# Side-chain swaps in a minibinder against a bacterial phosphonate-transporting ATPase

The surface this binder covered on the phosphonate-transporting ATPase combined helices rich in charged side chains, a little strand, and loops offering small hydrophobic patches and exposed backbone. The 77-residue binder faced it with helices 1 and 3. All structures and outcomes here were predicted rather than measured, so real binding may differ.

Target sequence: MISLQDCIVVFNANTPDERRALNSIRLMIGQGDFVTVIGSNGAGKSTLLNLIAGSVRPSSGSIVIDGIDRTGEPEYLRARSIGRVFQDPLAGTAAEMTVEDNLAVAARKGRKPLTIAMTRARKVEFRDRLAELGIGLENRMKENVSRLSGGQRQALTLLMAVIARPSILLLDEHTAALDPANAEKVLELTQRFAQEYELSVIMVTHDMARAITIGNRLVMMDKGEIIMDVSGTEKSSLTVDALVHRFREIRKQEFAGDRALLVE

Starting binder: SDEEAEETQAKVLFLVEKIPTNKDDEETDELLDELEKELDDFDAQTDDNKEFKAIFFKVLKSLRKKFKKRKAARANQ

Backbone model:
């Protein structure tokens, strides 16, 4: 469970380049919640992920993860609870090392890591996990990752992100660089792992149709604020057109308020 | 101490994850140097920790090779 309590993030404070990237973010994400995040460029989506990951400290407010205040926690300790998958499939693996070595490195992460030695039991476990990907990697454990396609690498990276059993999975447009067939496969695996391990998932995407259909919650950000947070039947009944319409209606209400002040 | 060893391993694992996503060459170079320093200073006493150290030096070598290729590619643009 993640709780952001009135988080403000200001970059370059007390300089001419001062920028408020997040403005009083209040967000609670339950265990097993799969939150898709949409918004314009500069809306604060990447800052939100970095705030949760601990690479950005809040200027004010607090972060509670799994019931513990982690606001001041160093990023490398925060990383124990978090799996991340980035857009570039080459970023997530050591390409000059084997599939099984990459898994051994990833499995070391976490609060009580398994030994790094490749015992027979460990190799059987890794083989079974790779078989779940459904792409034949269980037969290629000793191959260098450099021989894998981008789609195969991203599937492996996703497994590496969850194998240490984090409580949180952060996805930053993790299928945007893949062809449609591989993107669909990685998204299906993402949803399956999220459900199997009951992960709290935050998936940033620019694909509004995917943001509607995937997960149980949709969050829209604008100007460093959350302007929409919908779940359940309200989410499942959305269309892209309805989503755009709701955004415009929210802006109309804010604009109408400004006009009332001006007319006084 | 066991706490120091765990903290060093956490830093190593974090650095290995962060380095490939860092786009600034100067910052990446600094992170690579930090990773090497953490590995060099890691006083591995158990067989598991000795193997950790050995594997992560291999990871460091792979990361430096990748970074060298990235720098060469940017110099040619």
């Amino acid at each position: 469970m993640i709780s952001l309590q009135d988080c403000i993030v200001v970059f370059n404070a007390n300089t001419p380049d001062e920028r408020r990237a997040l403005n009083s973010i209040r967000l609670m994400i339950g265990q097993g919640d799969f939150v898709t995040v949409i918004g314009s460029n500069g809306a604060g989506k990447s800052t939100l992920l970095n705030l949760i990951a601990g690479s950005v400290r809040p200027s004010s407010g607090s972060i509670v993860i799994d019931g513990i205040d982690r606001t001041g926690e160093p990023e490398y300790l925060r990383a124990r609870s978090i799996g991340r998958v980035f857009q570039d499939p080459l970023a997530g693996t050591a390409a000059e090392m084997t599939v099984e070595d990459n898994l051994a490195v990833a499995a070391r992460k976490g609060r009580k890591p398994l030994t790094i030695a490749m015992t027979r039991a460990r190799k059987v476990e890794f083989r079974d996990r790779l078989a779940e990907l459904g792409i034949g990697l269980e037969n290629r454990m000793k191959e260098n990752v450099s021989r894998l396609s981008g789609g195969q690498r991203q599937a492996l990276t996703l497994l590496m992100a969850v194998i240490a059993r984090p409580s949180i999975l952060l996805l930053d447009e993790h299928t945007a660089a893949l062809d449609p067939a591989n993107a669909e496969k990685v998204l299906e695996l993402t949803q399956r792992f999220a459900q199997e391990y009951e992960l709290s998932v935050i998936m940033v995407t620019h694909d509004m149709a995917r943001a509607i259909t995937i997960g149980n919650r949709l969050v829209m950000m604008d100007k460093g604020e959350i302007i929409m947070d919908v779940s359940g039947t309200e989410k499942s009944s959305l269309t892209v057109d309805a989503l755009v319409h709701r955004f415009r209606e929210i802006r109309k209400q804010e604009f109408a308020g400004d006009r009332a002040l001006l007319v006084e | 101490s066991d706490e120091e060893a765990e903290e060093t391993q956490a830093k190593v694992l974090f650095l290995v994850e962060k380095i490939p996503t860092n786009k600034d060459d100067e910052e990446t170079d600094e992170l690579l140097d930090e990773l090497e320093k953490e590995l060099d200073d890691f006083d591995a006493q158990t067989d598991d920790n000795k193997e950790f150290k050995a594997i992560f030096f291999k990871v460091l070598k792979s990361l430096r090779k990748k970074f060298k290729k990235r720098k060469a590619a940017r110099a040619n643009q």

Each variant was compared with the reference, meaning the best design up to that point, initially the starting binder. Swapped residues always belong to the binder.

## 1. A10→L and F52→R

A10 in helix 1 rested on target Y76, and F52 in helix 3 lay against target R108. Predicted affinity decreased. L10 touched target R80 instead, while R52 found no lasting partner. Replacing a ring with a positive charge beside an arginine was probably costly, though the swaps were not separated.

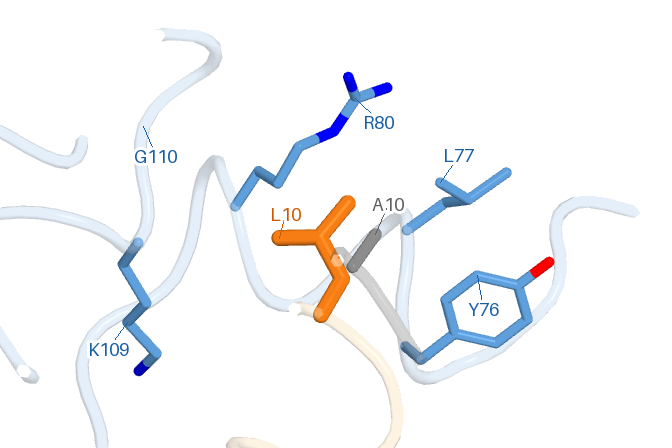
A10→L near target Y76 and R80, with the old side chain gray, the new one orange and target residues blue. Each close-up shows one of several predicted models, with close polar atoms joined by dashes; the discussion ignores those that don't recur across predictions.

## 2. E6→H and I55→R

E6 only grazed target R80, whereas I55 sat against target I116. The calculation disfavored this pair. H6 stayed peripheral, and R55 formed a salt bridge with target D101, which may not have repaid the lost hydrophobic contact.

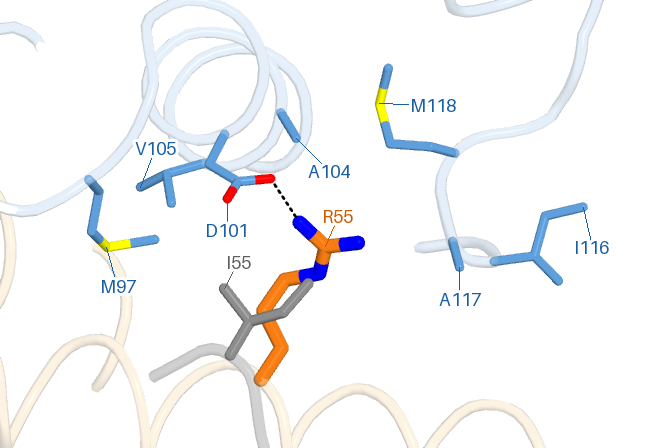
I55→R with target D101, V105 and I116.

## 3. A10→W and V59→Y

Aromatic residues replaced A10, beside target Y76, and V59, on target M97. The variant was a poorer predicted binder. W10 reached target Y76, R80 and K109, and Y59 covered target A94 and M97. However, the binder shifted, and its D48 lost a salt bridge to target R108. The added bulk may have disturbed the overall fit.

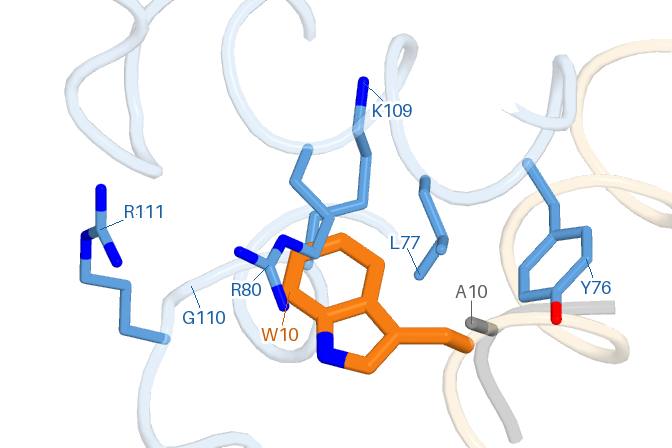
A10→W with target Y76, R80 and K109.

## 4. P20→T

P20, near the end of helix 1, touched target A91. Predicted affinity increased greatly, and this variant became the reference.

T20 nestled against target G92 and T93 and made a backbone-to-backbone hydrogen bond with G92. Proline lacks an amide hydrogen and restricts the main chain, so replacing it plausibly let the two backbones pair. Binder K23 also gained a salt bridge to target D88, although binder K66 lost its hydrogen bond to target L90.

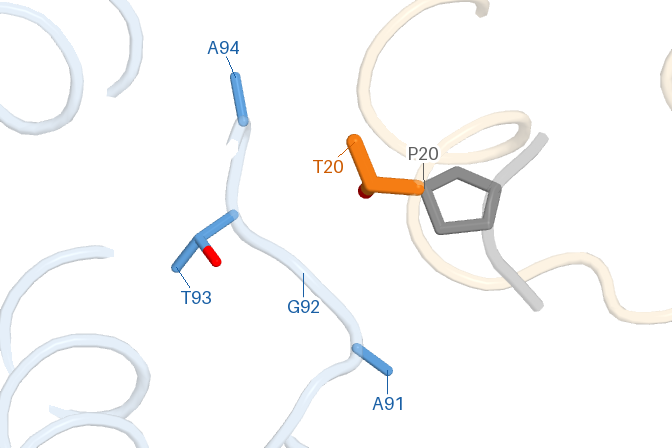
P20→T beside target residues A91 through A94.

## 5. I55→V and F56→M

In helix 3, I55 contacted target I116, and F56 touched both target V105 and I116. The calculation favored the pair, and both swaps were carried forward. V55 kept target I116, while M56 kept only V105. Binder D48 and N49 gained hydrogen bonds to the target's I116 backbone and R108, respectively. Slimmer side chains may have helped the helix settle.

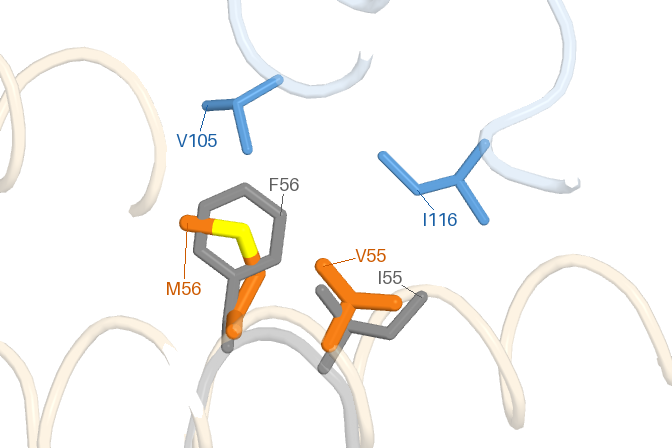
I55→V and F56→M with target V105 and I116.

## 6. L13→I and E17→N

L13 lay along target R108 and K109, and E17 formed a salt bridge with that lysine. Predicted affinity decreased sharply. I13 merely brushed target V105, N17 had no consistent contact, and binder D48 and N49 lost hydrogen bonds. Losing packing and charge pairing in the same patch was the likely cause.

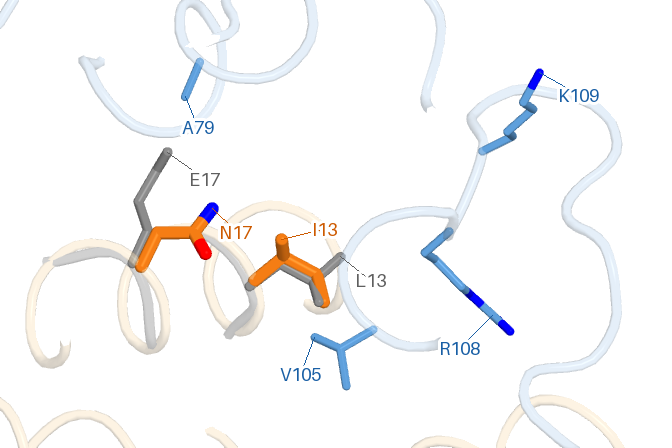
L13→I and E17→N with target V105, R108 and K109.

## 7. V16→I and D29→E

Neither V16 in helix 1 nor D29 in helix 2 made lasting contact with the target. Predicted affinity was essentially unchanged, and the reference stayed. The new residues also remained out of contact, so these conservative swaps presumably had little to act on.

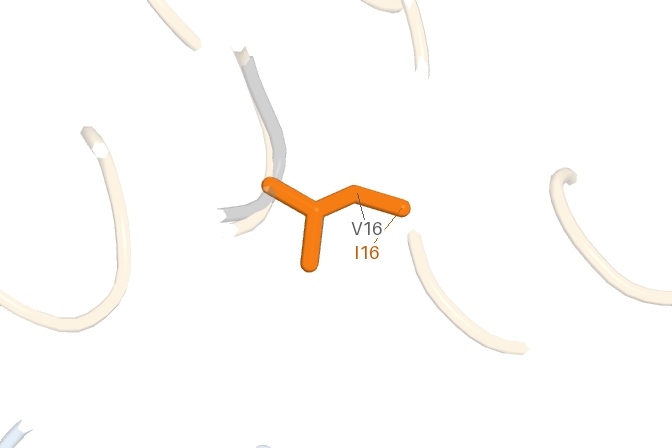
V16→I, with no target residue close enough to draw.

## 8. T20→M and N49→Y

T20 paired with the backbone of target G92, and N49 hydrogen-bonded to target R108. This variant was strongly disfavored by the calculation. M20 spread across target G92, T93 and A94 without the backbone bond, and Y49 hardly reached R108. Larger side chains apparently could not substitute for the hydrogen bonds.

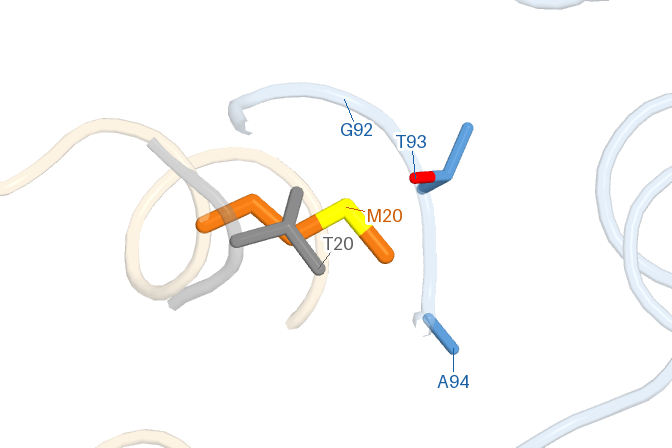
T20→M with target G92, T93 and A94.

## 9. E17→I

This time E17, the salt-bridge partner of target K109, was changed alone. The swap was expected to reduce affinity greatly. I17 only skimmed the lysine and could not balance its charge, which suggests that the salt bridge mattered. Binder T20 also traded its backbone pairing with target G92 for a different hydrogen bond to that residue.

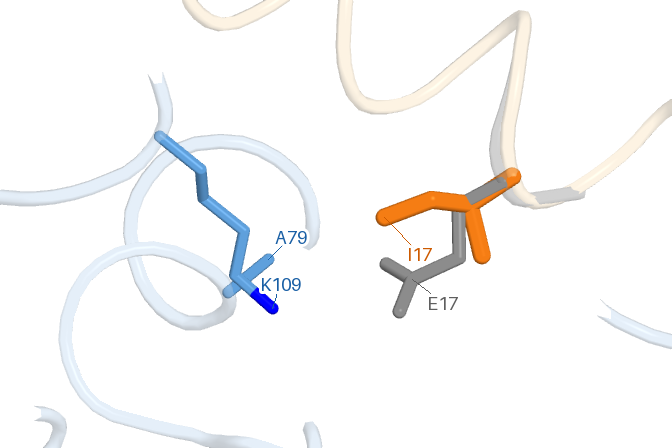
E17→I with target A79 and K109.

## 10. L13→V

L13, resting against target R108 and K109, was shortened. The result was a poorer predicted binder. V13 retained both neighbors and added target V105, and salt bridges appeared elsewhere, so the contacts do not explain the decline. Valine's weaker preference for helices is one possibility.

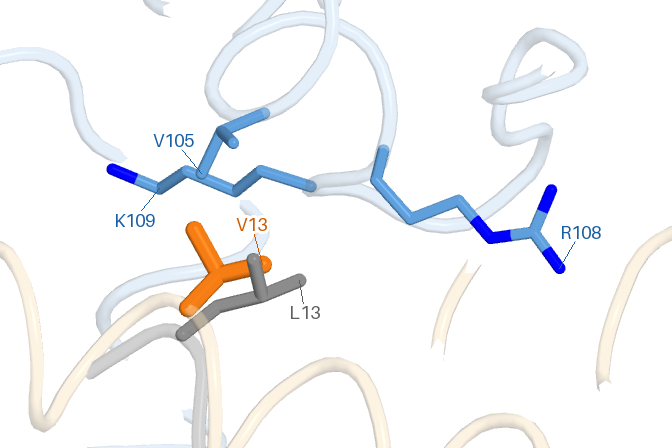
L13→V with target V105, R108 and K109.

## 11. F14→W and D48→P

F14 covered target E75 and Y76. D48 formed a salt bridge with target R108 and hydrogen bonds with target T115 and the I116 backbone. Predicted affinity decreased. W14 kept its neighbors and added a hydrogen bond to E75, but P48 retained none of the aspartate's contacts. That makes the proline the likelier cause, although it was not tested alone.

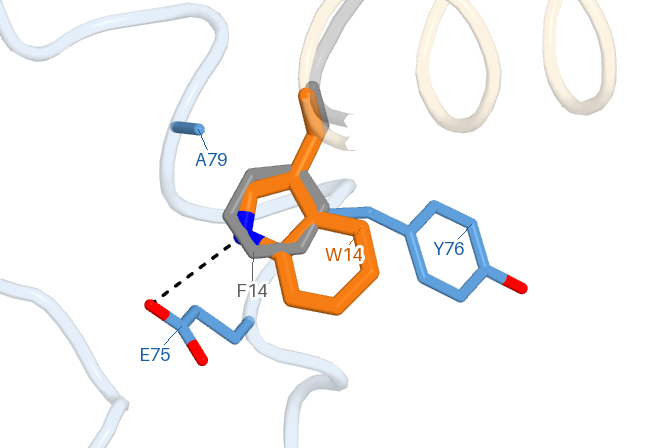
F14→W with target E75, Y76 and A79.

## 12. F52→Y

The ring of F52, lying against target R108 and I116, gained a hydroxyl. The calculation disfavored this by a wide margin. Y52 touched the same residues, so the contacts offer no explanation. Perhaps the hydroxyl was crowded, or buried without a partner.

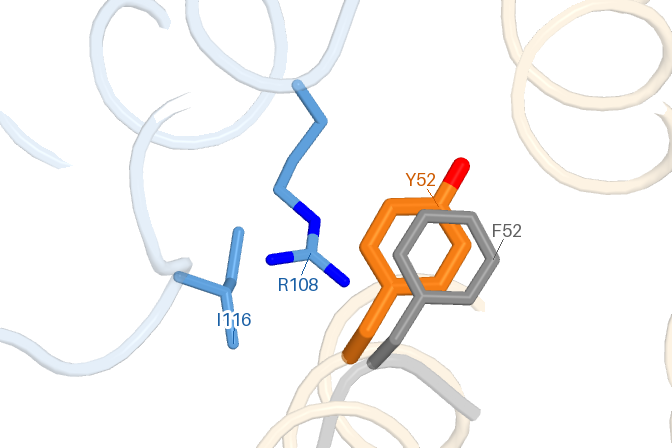
F52→Y with target R108 and I116.

## 13. T20→H and M56→E

T20 held the target loop at G92 and T93, while M56 touched target V105. This was a much poorer predicted binder, and it adopted a different pose. H20 lay among target A94, M97, N102 and V105, hydrogen-bonding to N102, and E56 formed a salt bridge with target R108. These contacts seemingly could not replace the original arrangement and its backbone bond.

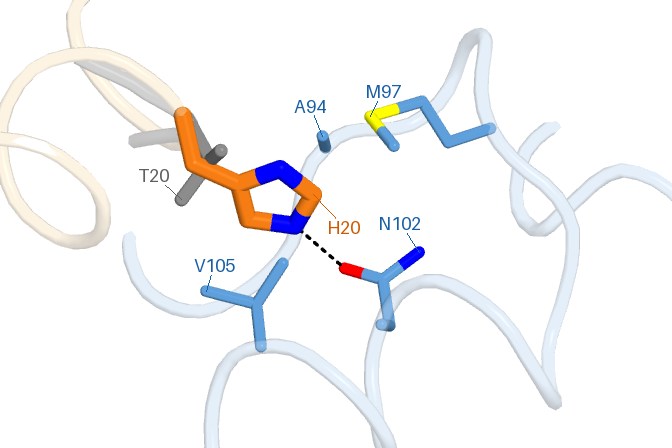
T20→H with target A94, M97, N102 and V105, the old binder overlaid on the new pose.

## 14. V55→F and K66→Q

V55 touched target I116, and K66, farther along helix 3, touched target A95. Together the swaps were expected to enhance affinity, and the variant became the reference.

F55 spanned target D101, V105 and I116, while Q66 stayed on A95 and added a hydrogen bond to its backbone. Fuller coverage of the hydrophobic patch, the new bond, or both may have outweighed losses elsewhere, including the hydrogen bond from binder N49 to target R108.

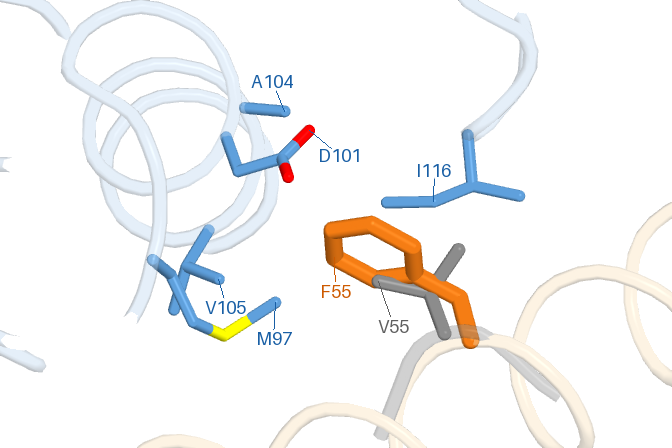
V55→F with target D101, V105 and I116.

## 15. A10→Q

In the reference, A10 now sat against target R80. The calculation showed no clear preference, so alanine was retained. Q10 touched target R80 and K109 and hydrogen-bonded to the backbone of target R108 and G110. The cost of ordering and desolvating a flexible polar side chain may have canceled those gains.

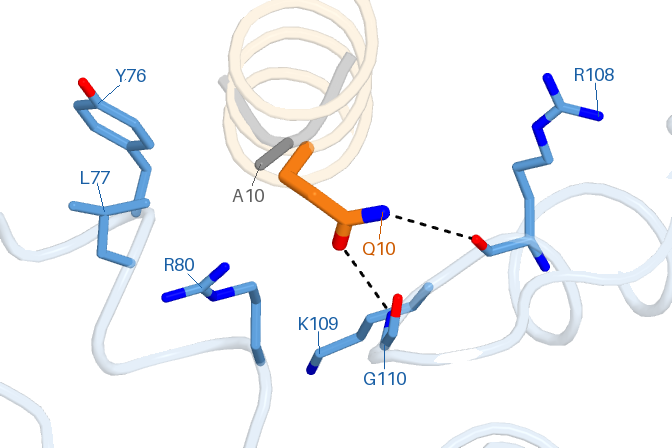
A10→Q with target R80, R108, K109 and G110.

## 16. E7→F and E51→F

E7 lay against target Y76 and hydrogen-bonded to it, while E51 touched target I116 and A117. Predicted affinity held about level, and neither swap was kept. F7 moved to target L77, and F51 kept the same neighbors. Extra hydrophobic surface seemed to add little here, though opposing effects could have canceled.

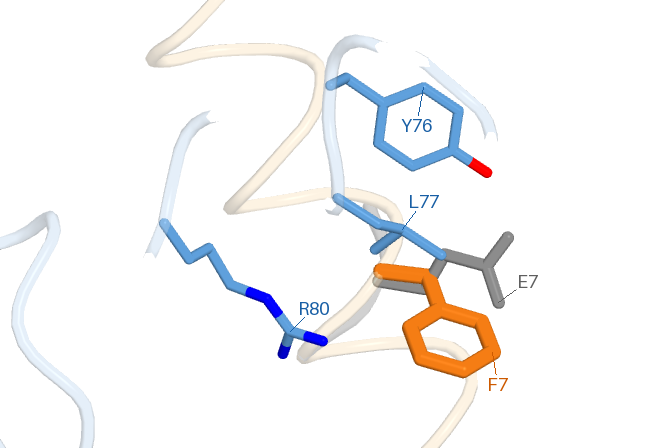
E7→F with target Y76, L77 and R80.

## What this target wants from a binder

The best design was variant 14, a far better predicted binder than the start. Relative to that start, it carried P20→T, I55→F, F56→M and K66→Q.

Final binder: SDEEAEETQAKVLFLVEKITTNKDDEETDELLDELEKELDDFDAQTDDNKEFKAFMFKVLKSLRKQFKKRKAARANQ

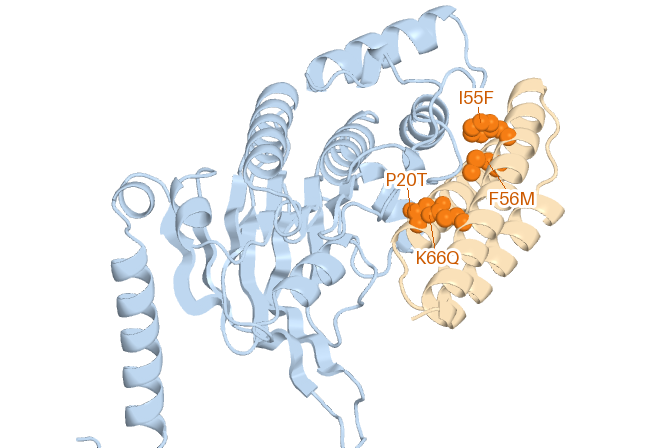
The final complex, with the target pale blue, the binder pale orange and side chains that differ from the start as orange spheres.

On binder helix 1, the predictions favored threonine at 20, paired with the backbone of target G92, glutamate at 17 opposite target K109, and leucine at 13 along target R108. Single swaps supported all three. Binder F14 covered target E75 and Y76, and alanine sufficed at 10.

On helix 3, they favored phenylalanine at 52 against target R108 and I116. Paired swaps pointed, less firmly, to aspartate at 48 beside target R108, hydrophobic residues at 55 and 56, and glutamine at 66 for the backbone of target A95.

The predictions argued against proline at 20, isoleucine at 17, valine at 13 and even one added hydroxyl at 52. Variants with bulky residues at 20, large hydrophobic ones at 10, or charges at 52, 55 or 56 were also disfavored, though each carried a second swap. Extra contacts alone did not reliably raise predicted affinity.